The target is a HigA-family addiction module antidote protein from Sutterellaceae.

Target sequence: MKVKPIPEKTALPPGSMIGEMLAMQQISLSRFASALEMTETDAESLLAGSLPLTDAIAKKLETLLDLPAHFWLGLEASYRSDLKK

Starting nanobody, numbered sequentially: QVQLQESGGGLVQPGGSLRLSCAASGSIFSIYAMGWYRQAPGKQREQVATILSGGKKIYADSVKGRFTISRDNAKNTVYLQMNSLKPEDTAVYYCNAYSSDPSGGIFASWGQGTQVTVSS

All structures and binding effects described here are computed predictions rather than measurements.

## Variant 1

Q: Is the Tyr98Phe variant a stronger binder?

A: No, it is predicted to be weaker. In the binder's CDR3 loop, Tyr98 rests against target Leu12, Met17 and Phe71, whereas phenylalanine keeps only Met17. The hydroxyl may help position the ring, and the parent sequence keeps tyrosine.

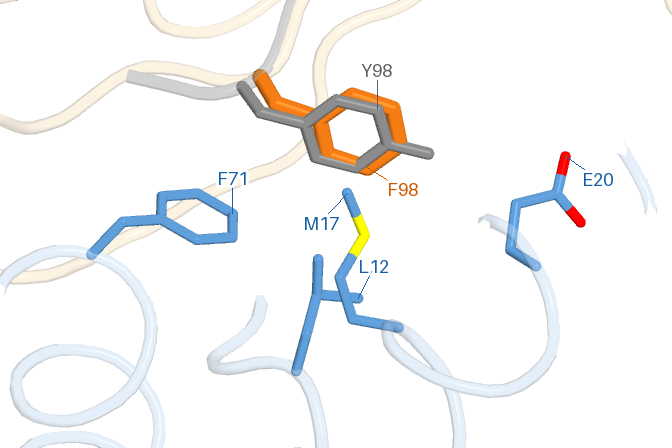
Tyr98Phe, with the old side chain gray, the new one orange, and target Leu12, Met17, Glu20 and Phe71 blue. Here and below, any dashes link polar atoms that lie close in one sampled model; the discussion ignores those that don't recur across predictions.

## Variant 2

Q: Should Tyr32Arg, Ser53Thr, Ile58Ala and Phe107Met go into affinity maturation?

A: No; together they severely undermine predicted binding. No reliable pose emerges. One possible cost is losing CDR1's Tyr32, which lies against target Pro68, His70 and Phe71 and hydrogen-bonds to that histidine.

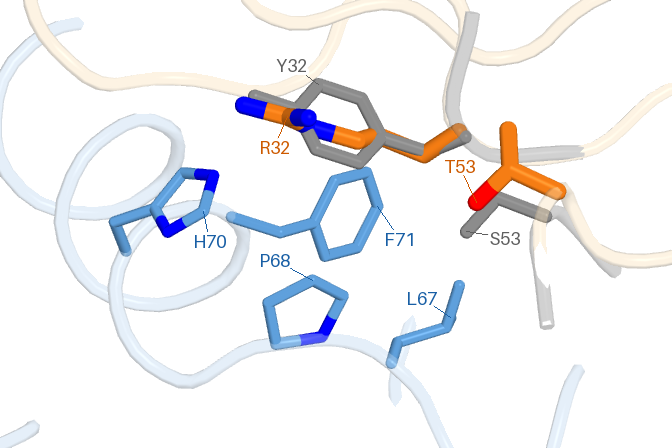
Tyr32Arg and Ser53Thr, laid onto the earlier pose, near target Pro68, His70 and Phe71.

## Variant 3

Q: Would the Leu52Ile variant outcompete the parent sequence?

A: No, it is expected to lose badly. Leu52 in CDR2 nestles against target Met21, Asp66 and Leu67. With isoleucine the binder cannot be placed confidently, suggesting that branching nearer the backbone fits poorly despite similar hydrophobicity.

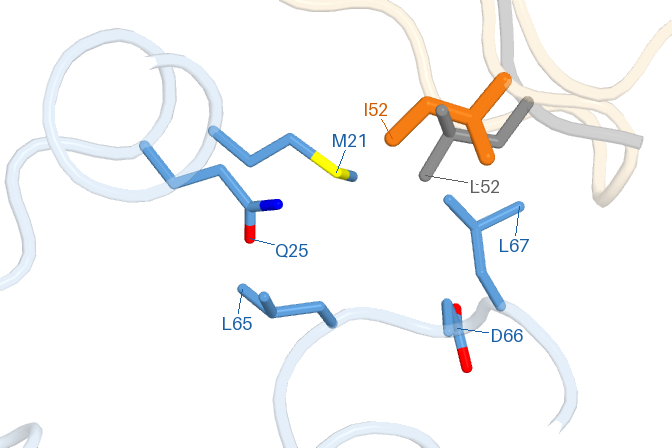
Leu52Ile beside target Met21, Asp66 and Leu67.

## Variant 4

Q: Do Tyr32Phe, Tyr98Arg, Ile106Val and Phe107Met help or harm binding?

A: They harm it, in the model. Arg98 trades tyrosine's hydrophobic contacts for a salt bridge to target Glu20. The pose shifts, and binder Tyr37 loses its hydrogen bond to that glutamate while Leu52 leaves target Asp66 and Leu67. The new charge pair apparently cannot compensate.

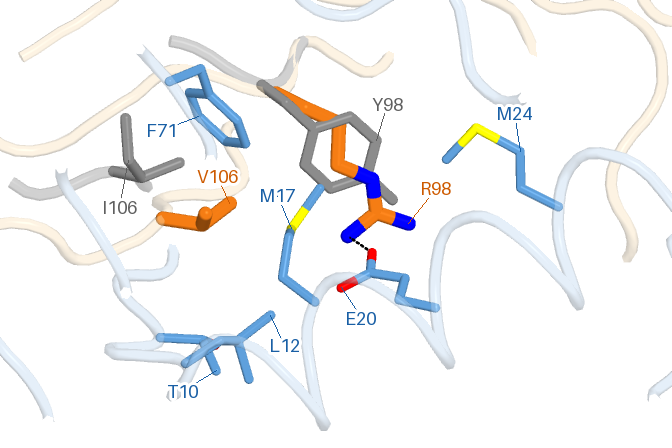
Ile106Val and Tyr98Arg near target Thr10, Met17 and Glu20, with the old binder laid onto the new pose.

## Variant 5

Q: Is binding impaired by Tyr32Lys, Ile106Val, Phe107Tyr and Ala108Thr?

A: Yes, predicted binding is impaired. Lys32 gives up target Pro68 and His70, and the CDR3 positions lose target Gly74, Thr10, Ala11 and Leu12. New hydrogen bonds to target Asp66 seem insufficient to offset the thinner packing.

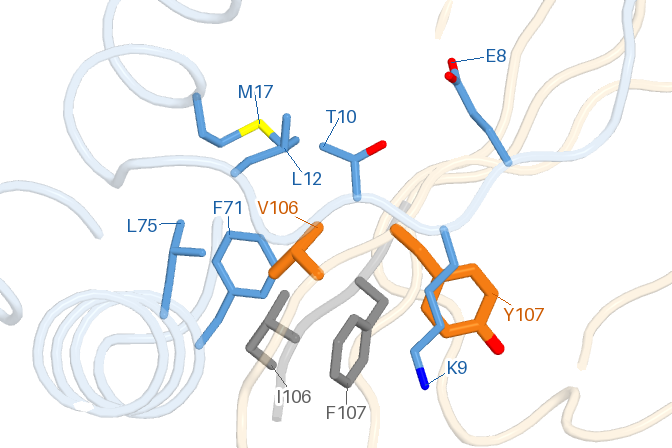
Ile106Val and Phe107Tyr near target Lys9, Phe71 and Leu75.

## Variant 6

Q: How would Leu52Asn, Ser53Arg, Phe107Asn and Ala108Leu change engagement with the target?

A: They greatly weaken modelled engagement, leaving the pose uncertain. Polar asparagines may be poor substitutes for Leu52, beside target Met21 and Leu67, and Phe107, along target Lys9 to Ala11.

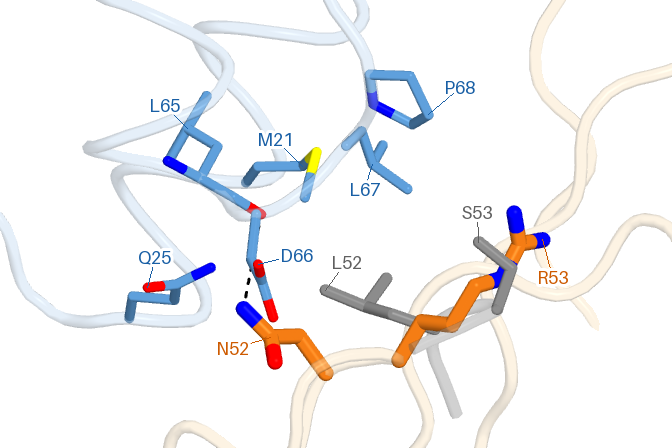
Leu52Asn and Ser53Arg near target Met21, Asp66, Leu67 and Pro68.

## Variant 7

Q: Do Tyr32Asn, Tyr98Asp, Phe107Gln and Ala108Leu make a stronger binder?

A: No, a far weaker one is predicted, with no dependable structure. Three aromatic rings disappear, two of them from around target Phe71, and Asp98 would probably bring charge into a hydrophobic patch.

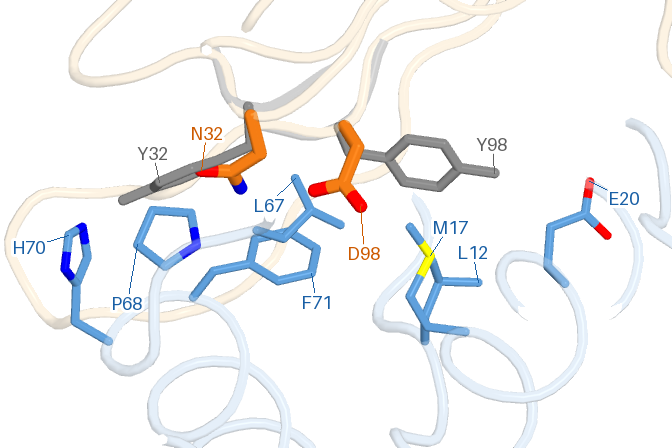
Tyr32Asn and Tyr98Asp, laid onto the earlier pose, near target Met17, His70 and Phe71.

## Variant 8

Q: Should Tyr98His, Asp101Gly, Phe107Ile and Ser109Thr be carried forward?

A: No; they sharply reduce computed binding. The new contacts are unclear, but glycine cannot keep Asp101's salt bridge to target Lys9, and histidine offers less hydrophobic surface than Tyr98.

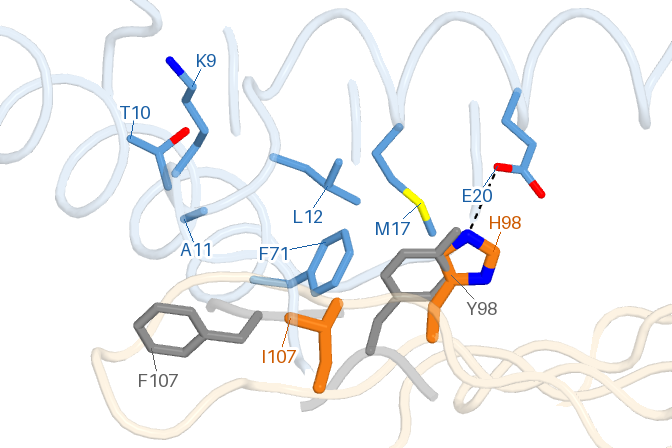
Tyr98His and Phe107Ile near target Lys9, Leu12, Met17 and Phe71.

## Variant 9

Q: Would a variant with Thr50Tyr, Ser53Arg, Asp101Trp and Phe107Tyr outcompete the parent sequence?

A: No, it is predicted to lose by a wide margin. Without a trustworthy pose, the reasons are guesses: Tyr50 may crowd target Met24, which threonine touches, and Trp101 removes the charge partner of target Lys9.

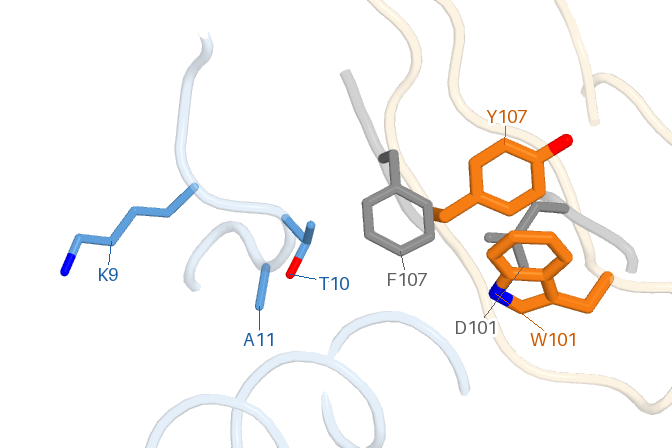
Phe107Tyr and Asp101Trp beside target Lys9, Thr10 and Ala11.

## Variant 10

Q: Do Ala33Thr, Gly54Ser, Gly105Arg and Phe107Tyr help or harm binding?

A: They help predicted binding, and all four enter the parent sequence. Thr33 reaches target Leu67, Ser54 hydrogen-bonds to target Asp66, and Arg105 meets target Ser78 and forms a salt bridge with Asp82. Tyr107 loses phenylalanine's steady contacts. Enlarging three small, scarcely engaged residues plausibly explains the gain, though no change is isolated.

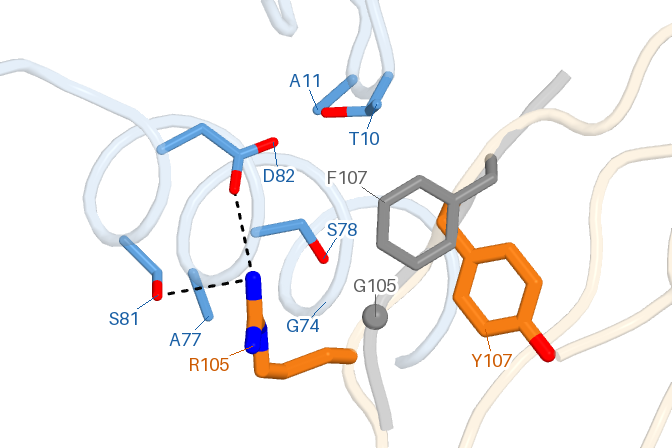
Gly105Arg and Phe107Tyr near target Thr10, Ser78 and Asp82.

## Variant 11

Q: Is binding impaired by Ile58Leu?

A: Not at all; modelled binding is enhanced, and Leu58 joins the parent sequence. This CDR2 residue keeps target Met24 and Gln25 and adds Met21, while binder Tyr98 gains target Leu75. Leucine's shape probably fits better against the helix's two methionines.

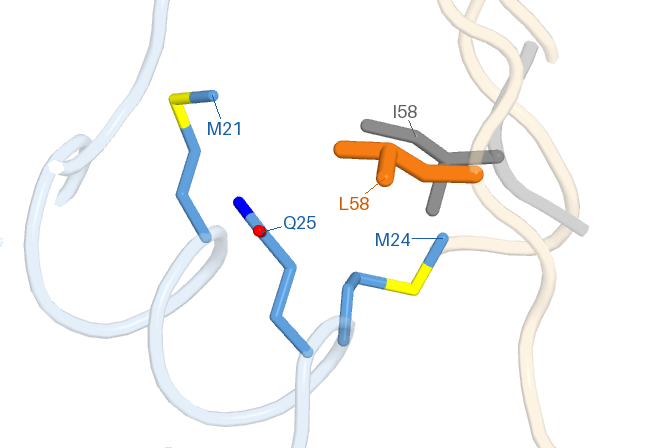
Ile58Leu beside target Met21, Met24 and Gln25.

## Variant 12

Q: How would Ile106Val and Ser109Phe change engagement?

A: They strengthen predicted engagement, and both are kept. Val106 retains target Phe71, Gly74 and Leu75 and adds a backbone hydrogen bond to Gly74, perhaps because a smaller side chain lets CDR3 settle closer. Phe109 leans on target Lys9, whereas serine only grazes Glu8. Either change could drive the gain.

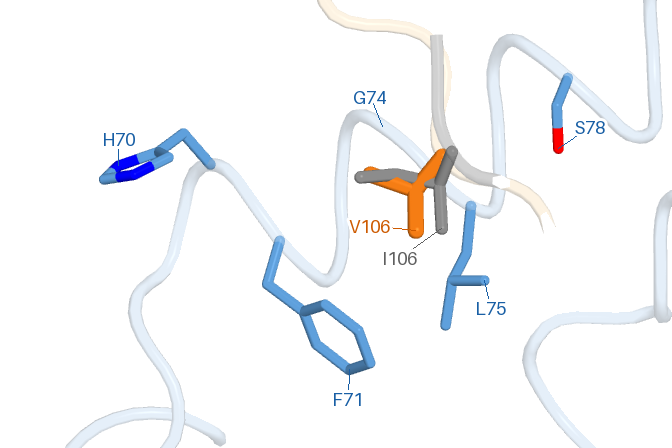
Ile106Val beside target Phe71, Gly74, Leu75 and Ser78.

## Variant 13

Q: Is the Tyr59Phe variant a stronger binder?

A: No, it is predicted to bind about as well. Either ring at this CDR2 position merely brushes target Met24, so the hydroxyl seems dispensable. The parent sequence keeps Tyr59.

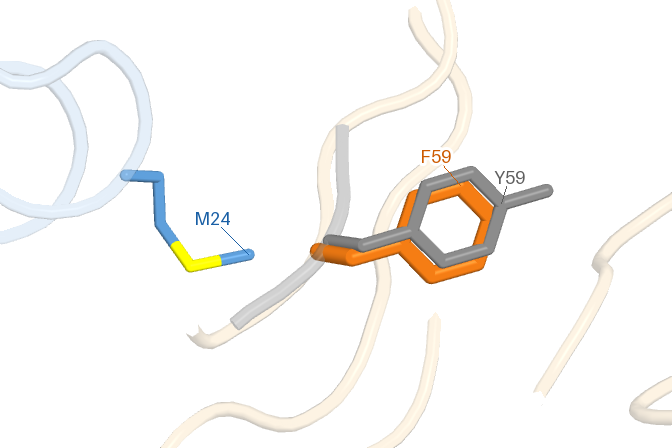
Tyr59Phe near target Met24.

## Variant 14

Q: Should Phe29Ser go into affinity maturation?

A: It is optional; computed binding seems unaffected. Neither residue at this CDR1 position makes lasting contact with the target, and Phe29 stays.

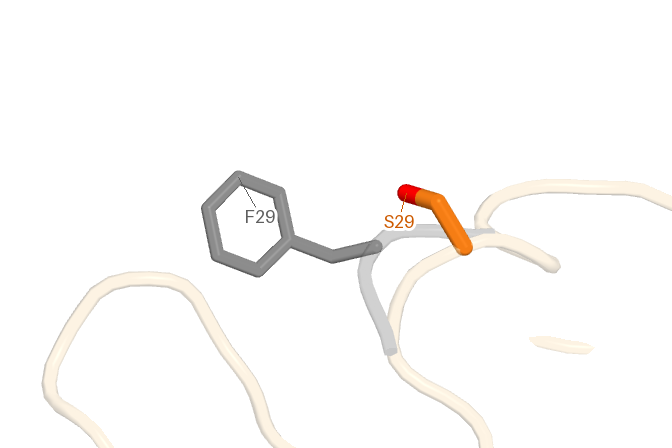
Phe29Ser, with the old binder laid onto the new pose and no target residue close enough to draw.

## Variant 15

Q: Would the Arg105Leu variant outcompete the parent sequence?

A: Plausibly not; they look evenly matched in the model, and Arg105 stays. Arginine now lies along target Ala77, Ser78 and Ser81 without its earlier salt bridge. Leucine keeps the first two contacts, suggesting that charge is unnecessary here.

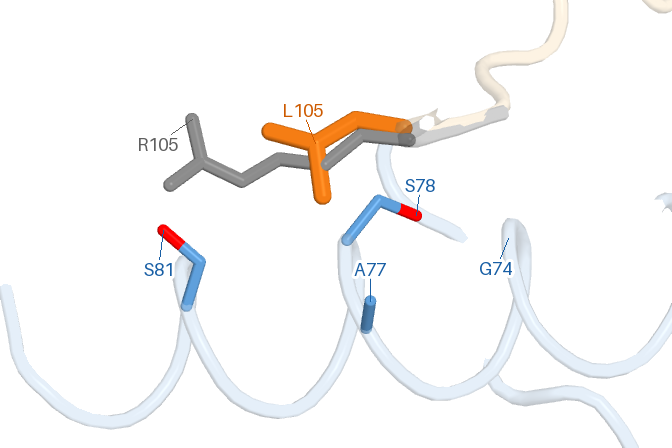
Arg105Leu beside target Ala77, Ser78 and Ser81.

## Variant 16

Q: Do Tyr98Val and Ser99Leu help or harm binding?

A: They harm predicted binding and are dropped. Val98 holds target Phe71 but loses Leu12, Met17 and Leu75, while position 99 makes no steady contact either way. Valine is probably too short to span the patch.

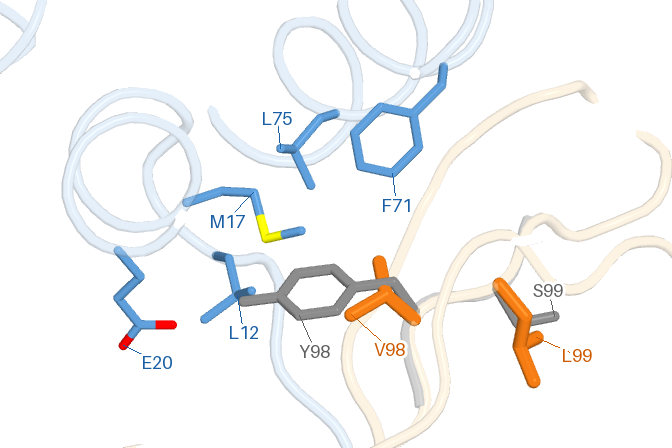
Tyr98Val and Ser99Leu with target Leu12, Met17, Phe71 and Leu75.

## Variant 17

Q: Is binding impaired by Tyr32Trp, Ser54Thr, Leu58Pro and Tyr59Lys?

A: Yes, severely, by prediction. Trp32 keeps tyrosine's packing but loses the hydrogen bond to target His70, and Thr54 loses the one to target Asp66. Pro58 retains its contacts and Lys59 meets target Met24, yet binder Lys56 and Asp61 stop hydrogen-bonding to target Gln25 and Gln26. These losses, perhaps with backbone strain from proline, seem to outweigh Lys56's new salt bridge to target Asp66.

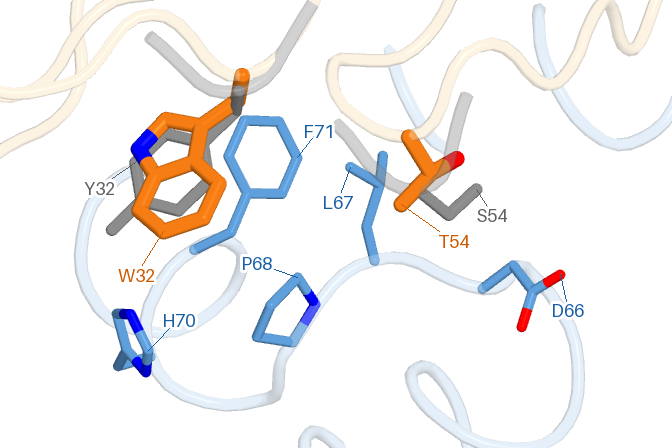
Tyr32Trp and Ser54Thr near target Asp66, Pro68, His70 and Phe71.

## Variant 18

Q: How would Thr33Val and Leu58Arg change engagement?

A: They weaken modelled engagement, so neither is kept. Val33 adds contacts with target Met17 and Phe71, but Arg58 loses target Met21 and hydrogen-bonds to Gln25 in place of binder Lys56. The likely cost is hydrophobic packing surrendered merely to swap one hydrogen bond for another.

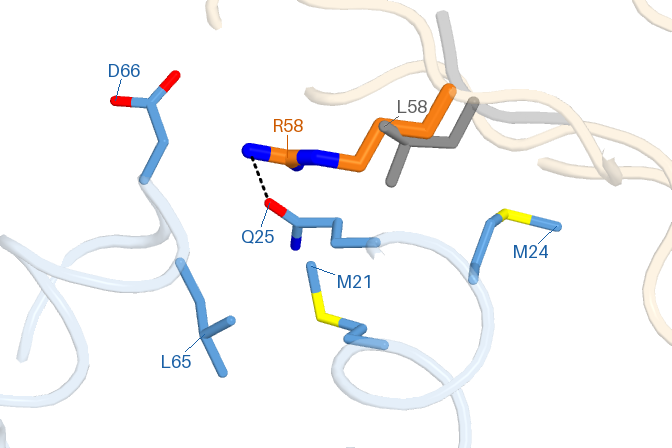
Leu58Arg beside target Met21, Met24 and Gln25.

## What the predictions favor

The best design is variant 12, predicted to bind far better than the start. It carries Ala33Thr, Gly54Ser, Ile58Leu, Gly105Arg, Ile106Val, Phe107Tyr and Ser109Phe.

Final sequence: QVQLQESGGGLVQPGGSLRLSCAASGSIFSIYTMGWYRQAPGKQREQVATILSSGKKLYADSVKGRFTISRDNAKNTVYLQMNSLKPEDTAVYYCNAYSSDPSGRVYAFWGQGTQVTVSS

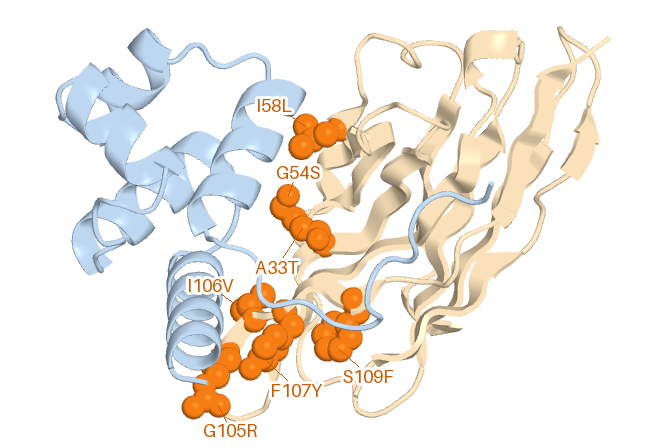
The final complex, with the target pale blue, the binder pale orange and changed side chains as orange spheres.

The predictions favor a closely fitted hydrophobic core. Binder Tyr98 spans target Leu12, Met17, Phe71 and Leu75, while Tyr32 covers target Pro68, His70 and Phe71. Leucine is preferred to isoleucine both at 52, against target Leu67, and at 58, against target Met21 and Met24.

Around this core, binder Tyr37, Ser54, Lys56 and Asp61 hydrogen-bond to target Glu20, Asp66, Gln25 and Gln26, respectively. Ser54, the compact Thr33 and Val106, and aromatic Tyr107 and Phe109 near target Lys9 are supported only in combinations. Position 105 accepts arginine or leucine, and 29 and 59 tolerate the single changes tried.

The predictions argue against replacing Tyr98 or Leu52, even conservatively. Less directly, the combined changes warn against replacing Tyr32 or Asp101, putting charge into the hydrophobic core, or sacrificing the hydrogen bonds around it.